Side-chain replacements in an antibody Fv modelled against a helix-turn-helix protein

The target is a helix-turn-helix DNA binding domain protein from unclassified Zierdtviridae.

Target sequence: MTAPIQRPGLQTWKNAPRKPHRVMSLNVCVEPSSEGWAAYLTAYPSLDPIHVRSLDHVARAVRKHAADHTGRPIESYRIRKITVTIPRQES

Starting Fv, numbered sequentially along each chain: VH: EVQLQQSGAELVRPGALVKLSCKASGFTFTLYNIHWVKQRPEQGLEWIGRILLNDRDTIYDPKFQGKASITADTSSNTAYLQLSSLTSEDTAVYYCARSRVARGRGGMDYWGQGTSVTVSS VL: DIQMTQSPASLSVSVGETVTITCRASENIYNDLAWYQQKQGKSPQLLVYAADNLADGVPSRFSGSGSGTQYSLKINSLQSEDFGNYYCQHFNGGGSYTFGGGTKLEIK

The predicted pose of the binder on its target:
């Protein structure tokens, strides 16, 4: 895989072209809730979970949730994986 | 009580391999990430990688890909760090630490005591 | 990847003084920043999570603040037990767990 668009070592890009749009991969943990699923974005631990009725809705819902949080377009996000957890108790 | 008990000090030769352990107790192991962190003598902290214990998903800092391998055994509540092709640059204290996966607050809230690894000829 | 620049590298102060340690991220990290204290010969301990929340058991003389790319840890009325090393960390579950370079806090 080549990623020739981003150049390392330069933070102030005087006369540099705009950096290419980066797609960010999200890991999602879901837990059952009384009305479906609660989805937690591990990338943004301070962000409240989002609730969906069906696992089919998780991917778009969490991408929108991340986009709303960061102000970036929803196209900035893709889902890397969804992990289902069944919490018992935390000791 | 929460505990992360790490294995004892290691004295090893260059080119060797070492496997460190981190045994957890007092919490539900599979609800946490286990992180590994390197600290060379008189130096700062370097994050190596972490394993999500629910499904053993791992992520590494690129500097440690090919050097470090993180695994876990949920039946014994133990995480492992394997370091290969050891050089003097690998002489350090290695910490394990946990972080909550869901409902996380954004930090490594409990750390093991550290394992000293010394690579010498 | 995200760079975390911590300053100062060392600081020599007296008990009772107020100390501020700063951490700059190379891009917006959306308050996903933790602070740790490490005393000589000991494991690090979490002080602050999500930029401005004190971890359980941390004295109220510690406080975190900041947003965007600029974050600070403040210690009011420094106590003798506060000397040691302090680290910031970008804490992002997408794979960015980068530590700052550290600040050594010494008694004058």
């Amino acid at each position: 895989m080549t990623a020739p668009i981003q150049r390392p070592g330069l933070q102030t890009w005087k006369n540099a072209p705009r950096k290419p749009h980066r797609v960010m991969s999200l890991n999602v943990c879901v837990e059952p809730s009384s009305e479906g699923w609660a989805a937690y974005l591990t990338a943004y631990p301070s962000l409240d979970p989002i609730h969906v009725r069906s696992l089919d809705h998780v991917a778009r819902a969490v991408r929108k949730h991340a986009a709303d949080h960061t102000g970036r377009p929803i196209e900035s996000y893709r889902i890397r994986k969804i992990t289902v957890t069944i919490p018992r108790q935390e000791s | 009580e929460v505990q992360l008990q790490q294995s004892g000090a290691e004295l090893v030769r260059p080119g060797a391999l070492v496997k460190l352990s981190c045994k957890a107790s007092g919490f539900t192991f599979t609800l946490y990430n286990i992180h590994w962190v390197k600290q060379r003598p008189e130096q700062g902290l370097e994050w190596i990688g972490r394993i999500l214990l629910n499904d053993r998903d791992t992520i590494y800092d690129p500097k440690f890909q090919g050097k470090a391998s993180i695994t876990a055994d949920t039946s014994s509540n133990t995480a492992y760090l394997q370091l290969s092709s050891l050089t003097s640059e690998d002489t350090a204290v290695y910490y394990c630490a946990r972080s909550r996966v869901a409902r996380g607050r954004g930090g490594m809230d409990y750390w093991g005591q550290g394992t000293s690894v010394t690579v010498s000829s | 990847d995200i760079q975390m620049t911590q300053s100062p590298a060392s600081l020599s102060v007296s008990v009772g003084e107020t100390v501020t340690i700063t951490c700059r991220a190379s891009e917006n990290i959306y308050n996903d920043l933790a602070w740790y204290q490490q005393k000589q010969g000991k494991s690090p301990q979490l002080l602050v999570y999500a930029a401005d929340n004190l971890a359980d058991g941390v004295p109220s003389r510690f406080s975190g603040s900041g947003s965007g790319t600029q974050y600070s840890l403040k210690i009011n009325s420094l106590q003798s037990e506060d000397f040691g090393n302090y680290y910031c960390q970008h804490f992002n579950g997408g794979g960015s767990y980068t530590f700052g370079g550290g600040t050594k806090l010494e008694i004058k």

All structures and binding outcomes described here are computational predictions, not measurements.

The first mutant changes VL asparagine 31 to lysine and VL glycine 94 to aspartate. It is superior to the starting design by the score and becomes the parent. VL Gly94 only grazes target Ala43, whereas Asp94 lies against target Asn27, Thr42 and Ala43, hydrogen bonding to the first two and to the backbone of the third. VL Lys31 makes a backbone hydrogen bond to target Ser46, where the asparagine had no steady contact. Elsewhere, VH Arg100 gains a salt bridge to target Glu31, and VL Tyr30 and Asp32 meet target Tyr44, while VH Asp57 loses its bridge to target Arg80 and VL Asn92 its hydrogen bond to target Ala43. The new polar network plausibly explains the gain, but the two replacements are not separated.

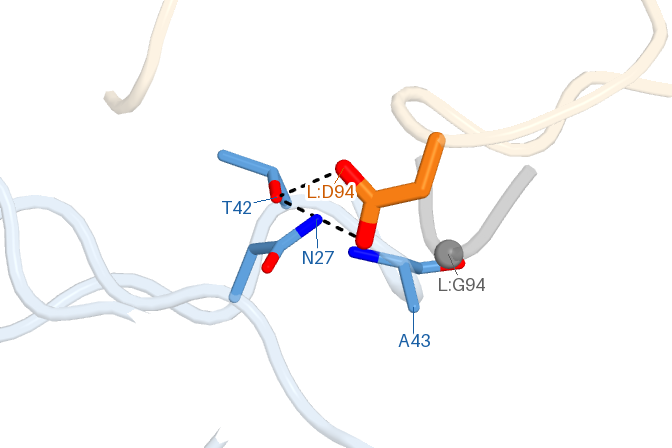
VL glycine 94 to aspartate, with the old residue in gray, the new side chain in orange and target Asn27, Thr42 and Ala43 in blue. Each close-up shows one of several predicted models, with close polar atoms joined by dashes; the discussion ignores those that don't recur across predictions.

Changing VL aspartate 94 to glutamate gives a mutant that is inferior to the parent by the score. Glu94 still rests on target Ala43 but makes none of the aspartate's hydrogen bonds. VL Tyr30 also leaves target Tyr44, and VL Lys31 loses its bond to target Ser46. Since the charge is unchanged, the extra methylene probably carries the carboxylate out of register with its partners. Aspartate is retained.

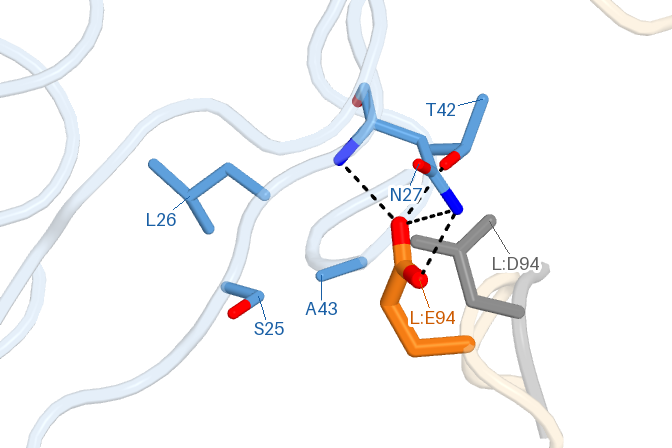
VL aspartate 94 to glutamate, beside target Asn27, Thr42 and Ala43.

The next mutant combines VH arginine 103 to lysine with VL glycine 93 to aspartate. By the score it is inferior, and the parent stands. VH Lys103 keeps the salt bridge to target Glu31 but lacks the arginine's packing against target Tyr40. VL Asp93 touches and hydrogen bonds to target Thr42, in place of the glycine's backbone-to-backbone bond. The Fv shifts on the target, parting VH Arg100 from target Glu31 and VL Asp94 from target Asn27. Either replacement could cause this movement, which seems to cost more than the new contact supplies.

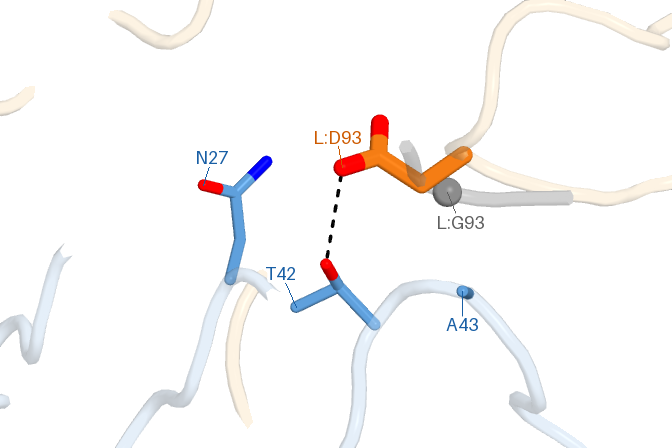
VL glycine 93 to aspartate near target Asn27, Thr42 and Ala43, with the parent superposed on the mutant's pose.

VL phenylalanine 91 to lysine together with VL asparagine 92 to lysine is far inferior by the score and is discarded. In the parent, these CDR-L3 residues lie against target Pro45 and Ala43, respectively, but the mutant cannot be placed on the target with confidence. Neither target side chain offers a countercharge, so adjacent lysines may be poorly accommodated on this nonpolar patch.

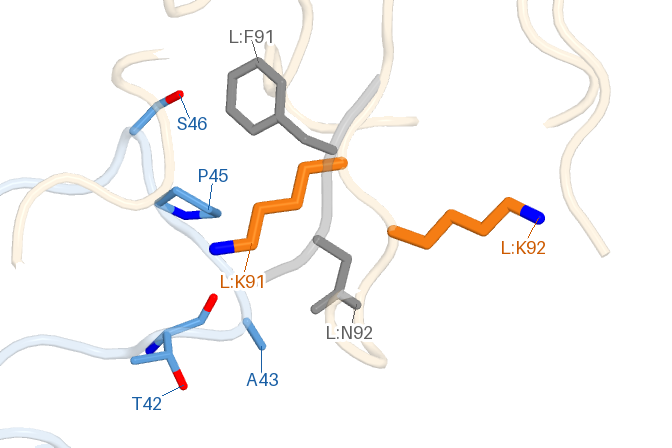
VL phenylalanine 91 and asparagine 92, each to lysine, overlaid on the parent's pose near target Thr42, Ala43, Pro45 and Ser46.

With VH aspartate 55 to arginine and VL aspartate 94 to asparagine, the mutant is greatly inferior by the score, and neither replacement is kept. No reliable binding mode emerges. In the parent, VH Asp55 forms a salt bridge with target Lys81, which an arginine would be expected to repel. The amide at VL 94 might also disturb the aspartate's hydrogen bonds to target Asn27, Thr42 and Ala43, although its share of the loss is unknown.

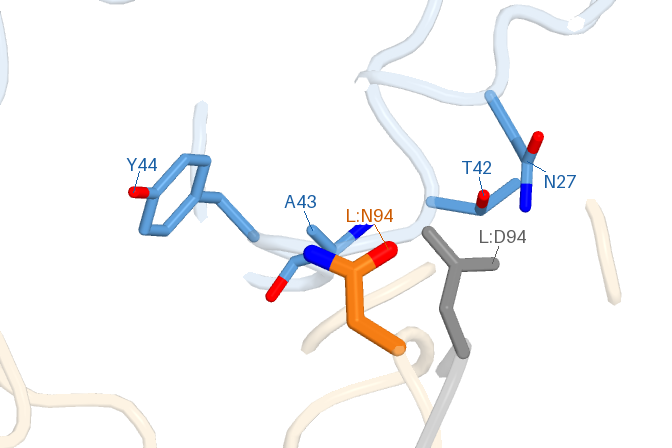
VL aspartate 94 to asparagine, overlaid on the parent's pose beside target Asn27, Thr42 and Ala43.

Another mutant carries VL asparagine 92 to aspartate and VL glycine 93 to arginine. It is far inferior by the score and is set aside. The parent's VL Asn92 sits against target Ala43 and its Gly93 pairs with the backbone of target Thr42, while the mutant's position is uncertain. Backbone pairing requires a close approach, which a long arginine could obstruct, though the new charge at VL 92 may also contribute.

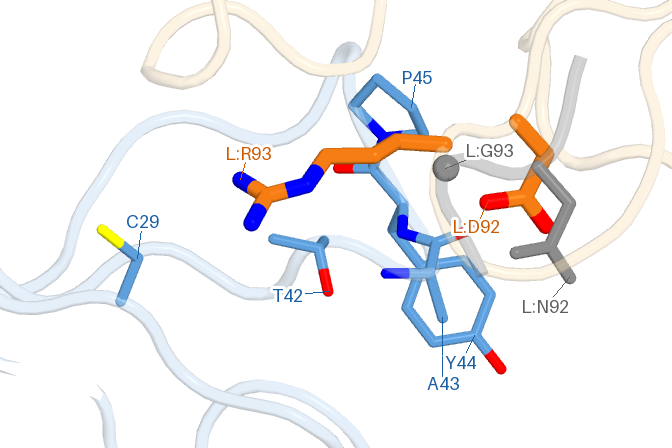
VL asparagine 92 to aspartate and glycine 93 to arginine, placed in the parent's pose near target Thr42, Ala43 and Tyr44.

VH arginine 100 to asparagine is paired with VL aspartate 32 to tryptophan. The score places this mutant far below the parent, which is kept, and no dependable complex is predicted. Asparagine cannot reproduce the salt bridge from VH Arg100 to target Glu31. VL Asp32 fits against target Tyr44 and Pro45 and hydrogen bonds to both the backbone and side chain of target Ser46, an arrangement that a bulky indole is unlikely to preserve.

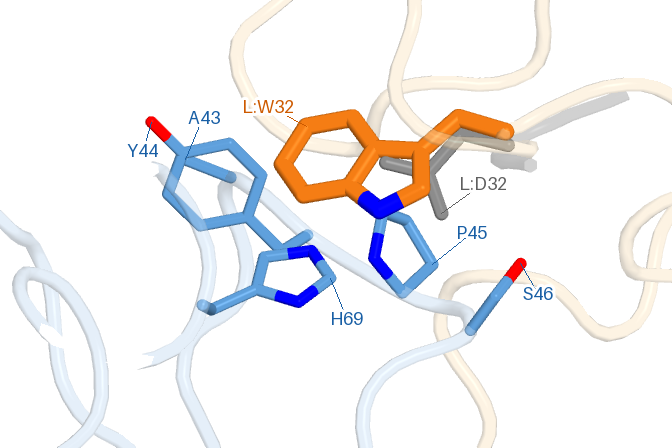
VL aspartate 32 to tryptophan, superposed on the parent's pose beside target Tyr44, Pro45 and Ser46.

The combination of VH glycine 104 to phenylalanine and VL aspartate 32 to lysine is also far inferior by the score and is dropped. Its docking is unresolved. In the parent, VH Gly104 lightly brushes target Tyr40, Pro45, Ser46 and Leu47, where there may be little room for a ring. Lysine at VL 32 reverses the charge and removes the carboxylate that bonds to target Ser46. Both mutants lacking VL Asp32 thus fare badly, but each carries a second replacement.

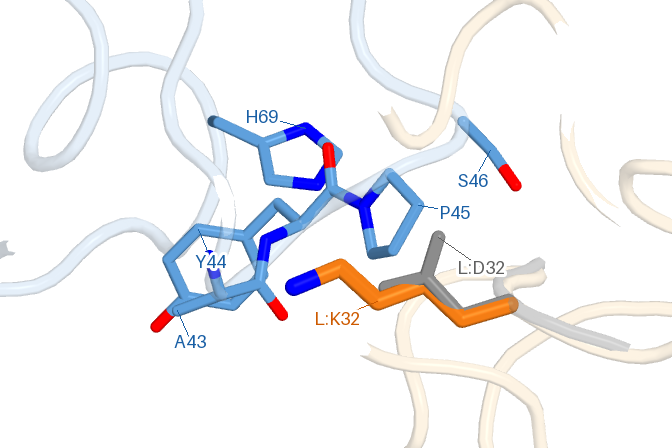
VL aspartate 32 to lysine, superposed on the parent's pose beside target Tyr44, Pro45 and Ser46.

VL serine 96 to leucine leaves the score essentially unchanged, and the parent keeps its serine. Neither side chain makes a lasting contact with the target, so the added hydrophobic surface apparently has nothing to engage.

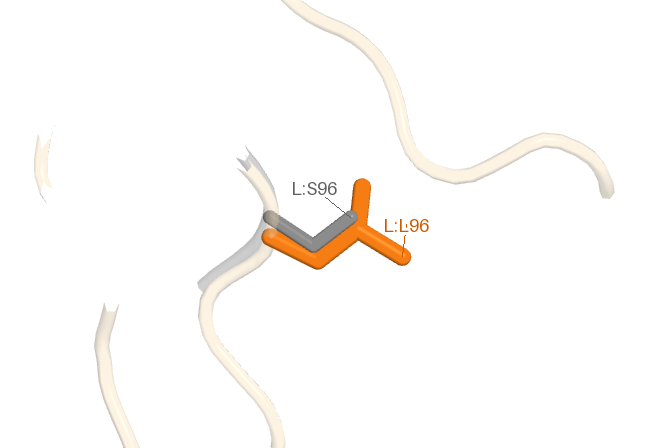
VL serine 96 to leucine, with no target residue near enough to be drawn.

The following mutant has VH asparagine 54 to valine and VL phenylalanine 91 to threonine. Superior by the score, it becomes the parent with both replacements. VH 54 trades a hydrogen bond to target Thr85 for packing against target Thr83, whose methyl group is a reasonable partner for valine. VL Thr91 only skims target Pro45, on which the phenylalanine rested, so an aromatic ring appears dispensable here. VL Asn92 loses contact with target Ala43, but VH Leu31 now meets target Thr85, VH Val101 meets target Cys29, and VH Asp57 bridges to target Lys81. A closer fit of VH against the target's strands may outweigh the lighter VL contacts, though neither replacement can be credited alone.

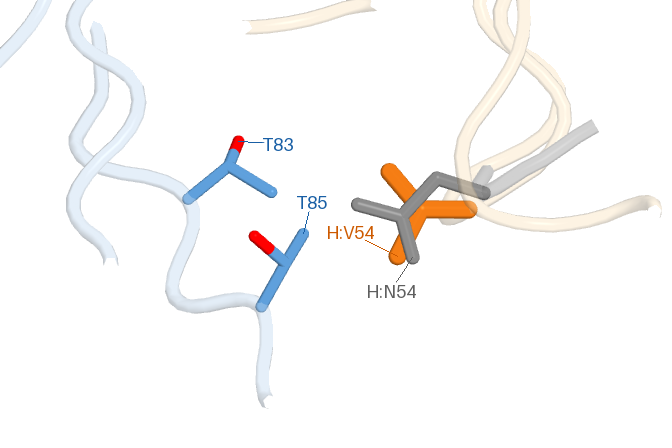
VH asparagine 54 to valine, beside target Thr83 and Thr85.

VH aspartate 57 to histidine with VL tyrosine 30 to arginine yields a mutant far inferior by the score, so the parent is unchanged. The prediction gives it no trustworthy orientation. VH Asp57 can form salt bridges with target Arg80 and Lys81, which histidine cannot replace, and VL Tyr30 lies against target Tyr44, His69 and Thr70. Losing either the charge pairing or the aromatic packing could account for the result.

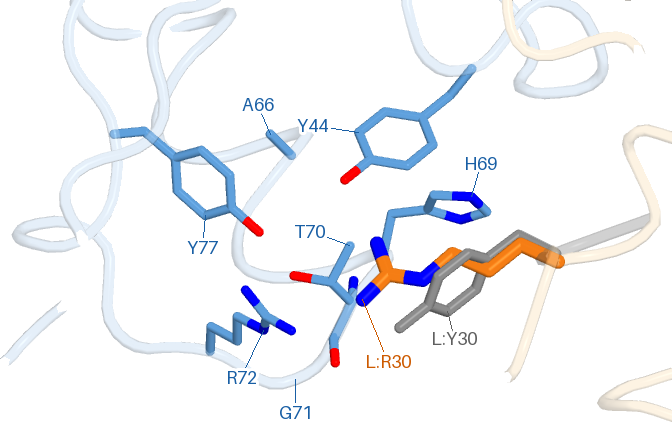
VL tyrosine 30 to arginine, overlaid on the parent's pose near target Tyr44, His69 and Thr70.

VH arginine 105 to lysine, made alone, is superior by the score and is carried into the parent. Both residues form a salt bridge with target Asp48, but the lysine also settles against target Pro45 and Ser46. Its slimmer end probably lets it follow this loop more closely than arginine can while preserving the charge pair.

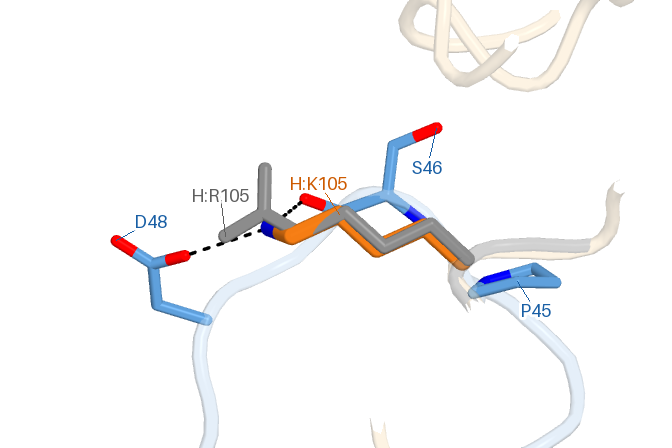
VH arginine 105 to lysine, beside target Pro45, Ser46 and Asp48.

A mutant bearing VH aspartate 55 to leucine and VL tyrosine 30 to glutamine is inferior by a wide margin in score and is not retained. It has no well-defined placement. Leucine removes the charge that pairs with target Lys81, and glutamine removes the ring that contacts target Tyr44, His69 and Thr70. Both positions have figured in earlier large losses, which suggests that they matter without isolating either.

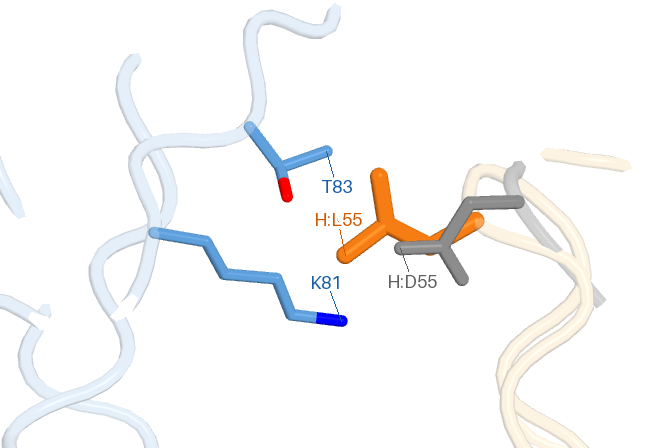
VH aspartate 55 to leucine, placed in the parent's pose beside target Lys81 and Thr83.

When VH alanine 102 to leucine accompanies VL tyrosine 30 to arginine, the mutant is far inferior by the score, and the parent stays. VH Leu102 touches target Glu31 and Tyr40, as the alanine does. VL Arg30 keeps contact with target His69 and Thr70 and adds a hydrogen bond to the latter's backbone, but loses target Tyr44. VH Leu31, Arg100 and Lys105 also lose their links to target Thr85, Glu31 and Pro45, respectively. These scattered losses suggest that the added bulk, the missing ring or both loosen the wider fit.

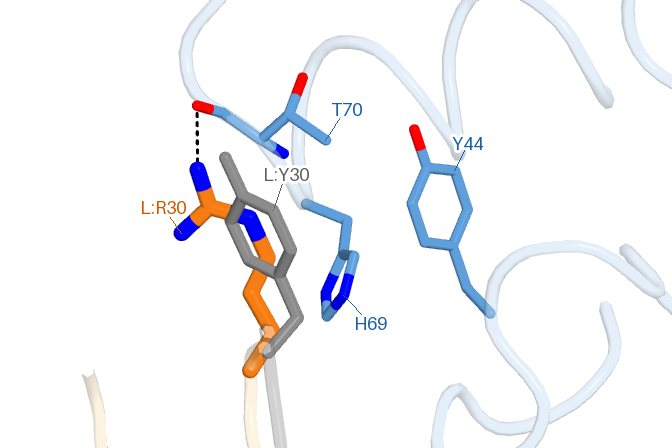
VL tyrosine 30 to arginine, beside target Tyr44, His69 and Thr70.

VH arginine 103 to proline and VH glycine 106 to aspartate are introduced together. By the score the mutant is greatly inferior, and both are rejected. VH Pro103 touches target Tyr40 and Pro49 but forfeits the salt bridge to target Glu31. VH Asp106 presses on target Pro45, which the glycine scarcely reaches, while VH Lys105 loses that same contact. VH Ala102 also leaves target Glu31, and VH Leu31 leaves target Thr85. Besides removing a charge pair, these replacements may restrict the backbone shapes available to CDR-H3.

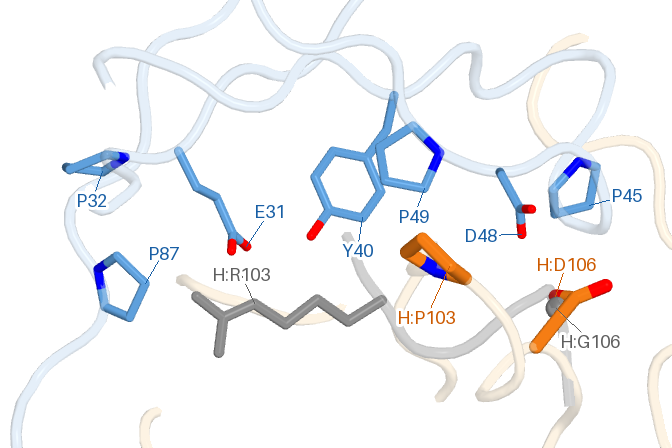
VH arginine 103 to proline and glycine 106 to aspartate, near target Glu31, Tyr40, Pro45 and Pro49.

Changing VL alanine 50 to arginine produces a mutant that is far inferior by the score, and the alanine is kept. In the parent, this small CDR-L2 residue rests against target Ser46, but with arginine the arrangement of the complex is uncertain. VL Lys31, VL Asp32 and VH Lys105 also converge on that serine, so there is probably too little space for a long, charged side chain.

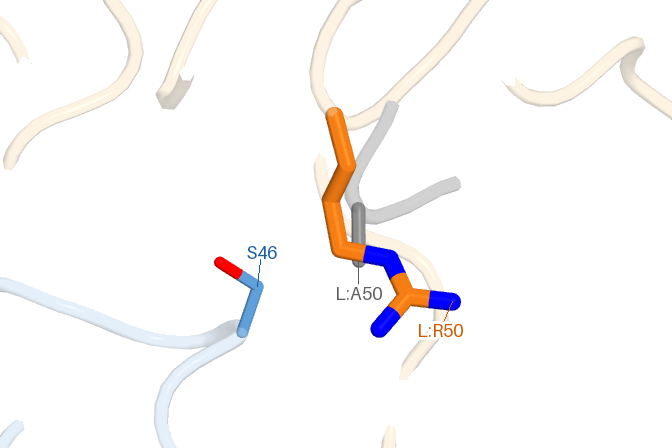
VL alanine 50 to arginine, overlaid on the parent's pose beside target Ser46.

VH arginine 103 to leucine, made alone, is far inferior by the score and is not adopted. The arginine bridges to target Glu31 and lies against target Tyr40, whereas the leucine mutant finds no convincing position. Hydrophobic bulk therefore seems insufficient here. A need for positive charge would also fit the large loss with proline and the milder one with lysine, although those mutants each carry another replacement.

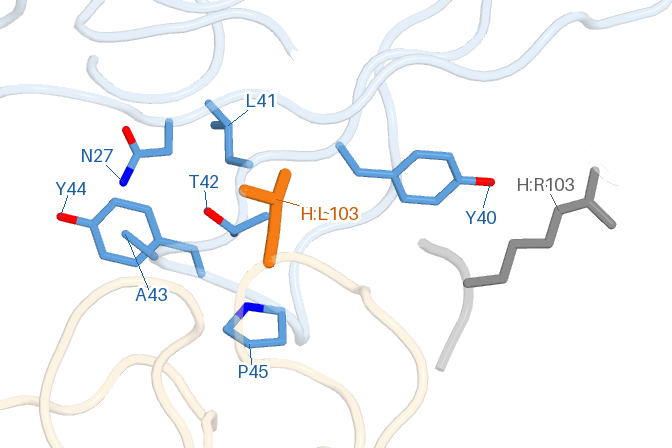
VH arginine 103 to leucine, placed in the parent's pose with target Tyr40, Thr42 and Pro45.

The best design overall carries VH Val54 and Lys105 with VL Lys31, Thr91 and Asp94. It is far superior to the starting design by the score, and its interface is predicted with moderate confidence.

Final Fv: VH: EVQLQQSGAELVRPGALVKLSCKASGFTFTLYNIHWVKQRPEQGLEWIGRILLVDRDTIYDPKFQGKASITADTSSNTAYLQLSSLTSEDTAVYYCARSRVARGKGGMDYWGQGTSVTVSS VL: DIQMTQSPASLSVSVGETVTITCRASENIYKDLAWYQQKQGKSPQLLVYAADNLADGVPSRFSGSGSGTQYSLKINSLQSEDFGNYYCQHTNGDGSYTFGGGTKLEIK

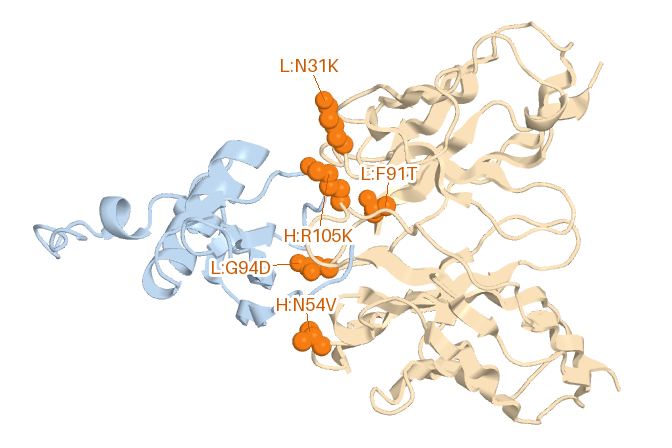
The final complex, with the target in pale blue, the Fv in pale orange and the side chains that differ from the start as orange spheres.

Against this target, the predictions favor complementary charges on VH: Arg100 and Arg103 facing target Glu31, Lys105 facing target Asp48, and Asp55 and Asp57 facing target Lys81. Aliphatic VH residues fill out the fit, with Leu31 and Val54 near target Thr85, Val101 on target Cys29 and Ala102 on target Tyr40. On VL, they favor short residues along target Thr42 to Ser46, namely Asp94 and Asp32 for hydrogen bonds, Gly93 for backbone pairing and Ala50 for close packing, together with the ring of Tyr30 against target Tyr44, His69 and Thr70. Single replacements support VL Asp94, VL Ala50, VH Arg103 and VH Lys105 directly, while the other preferences rest on paired replacements or modelled contacts. The predictions disfavor lengthening the acid at VL 94, removing the paired charges or the VL Tyr30 ring, and crowding the target's Thr42 to Ser46 loop with large side chains where small ones sit.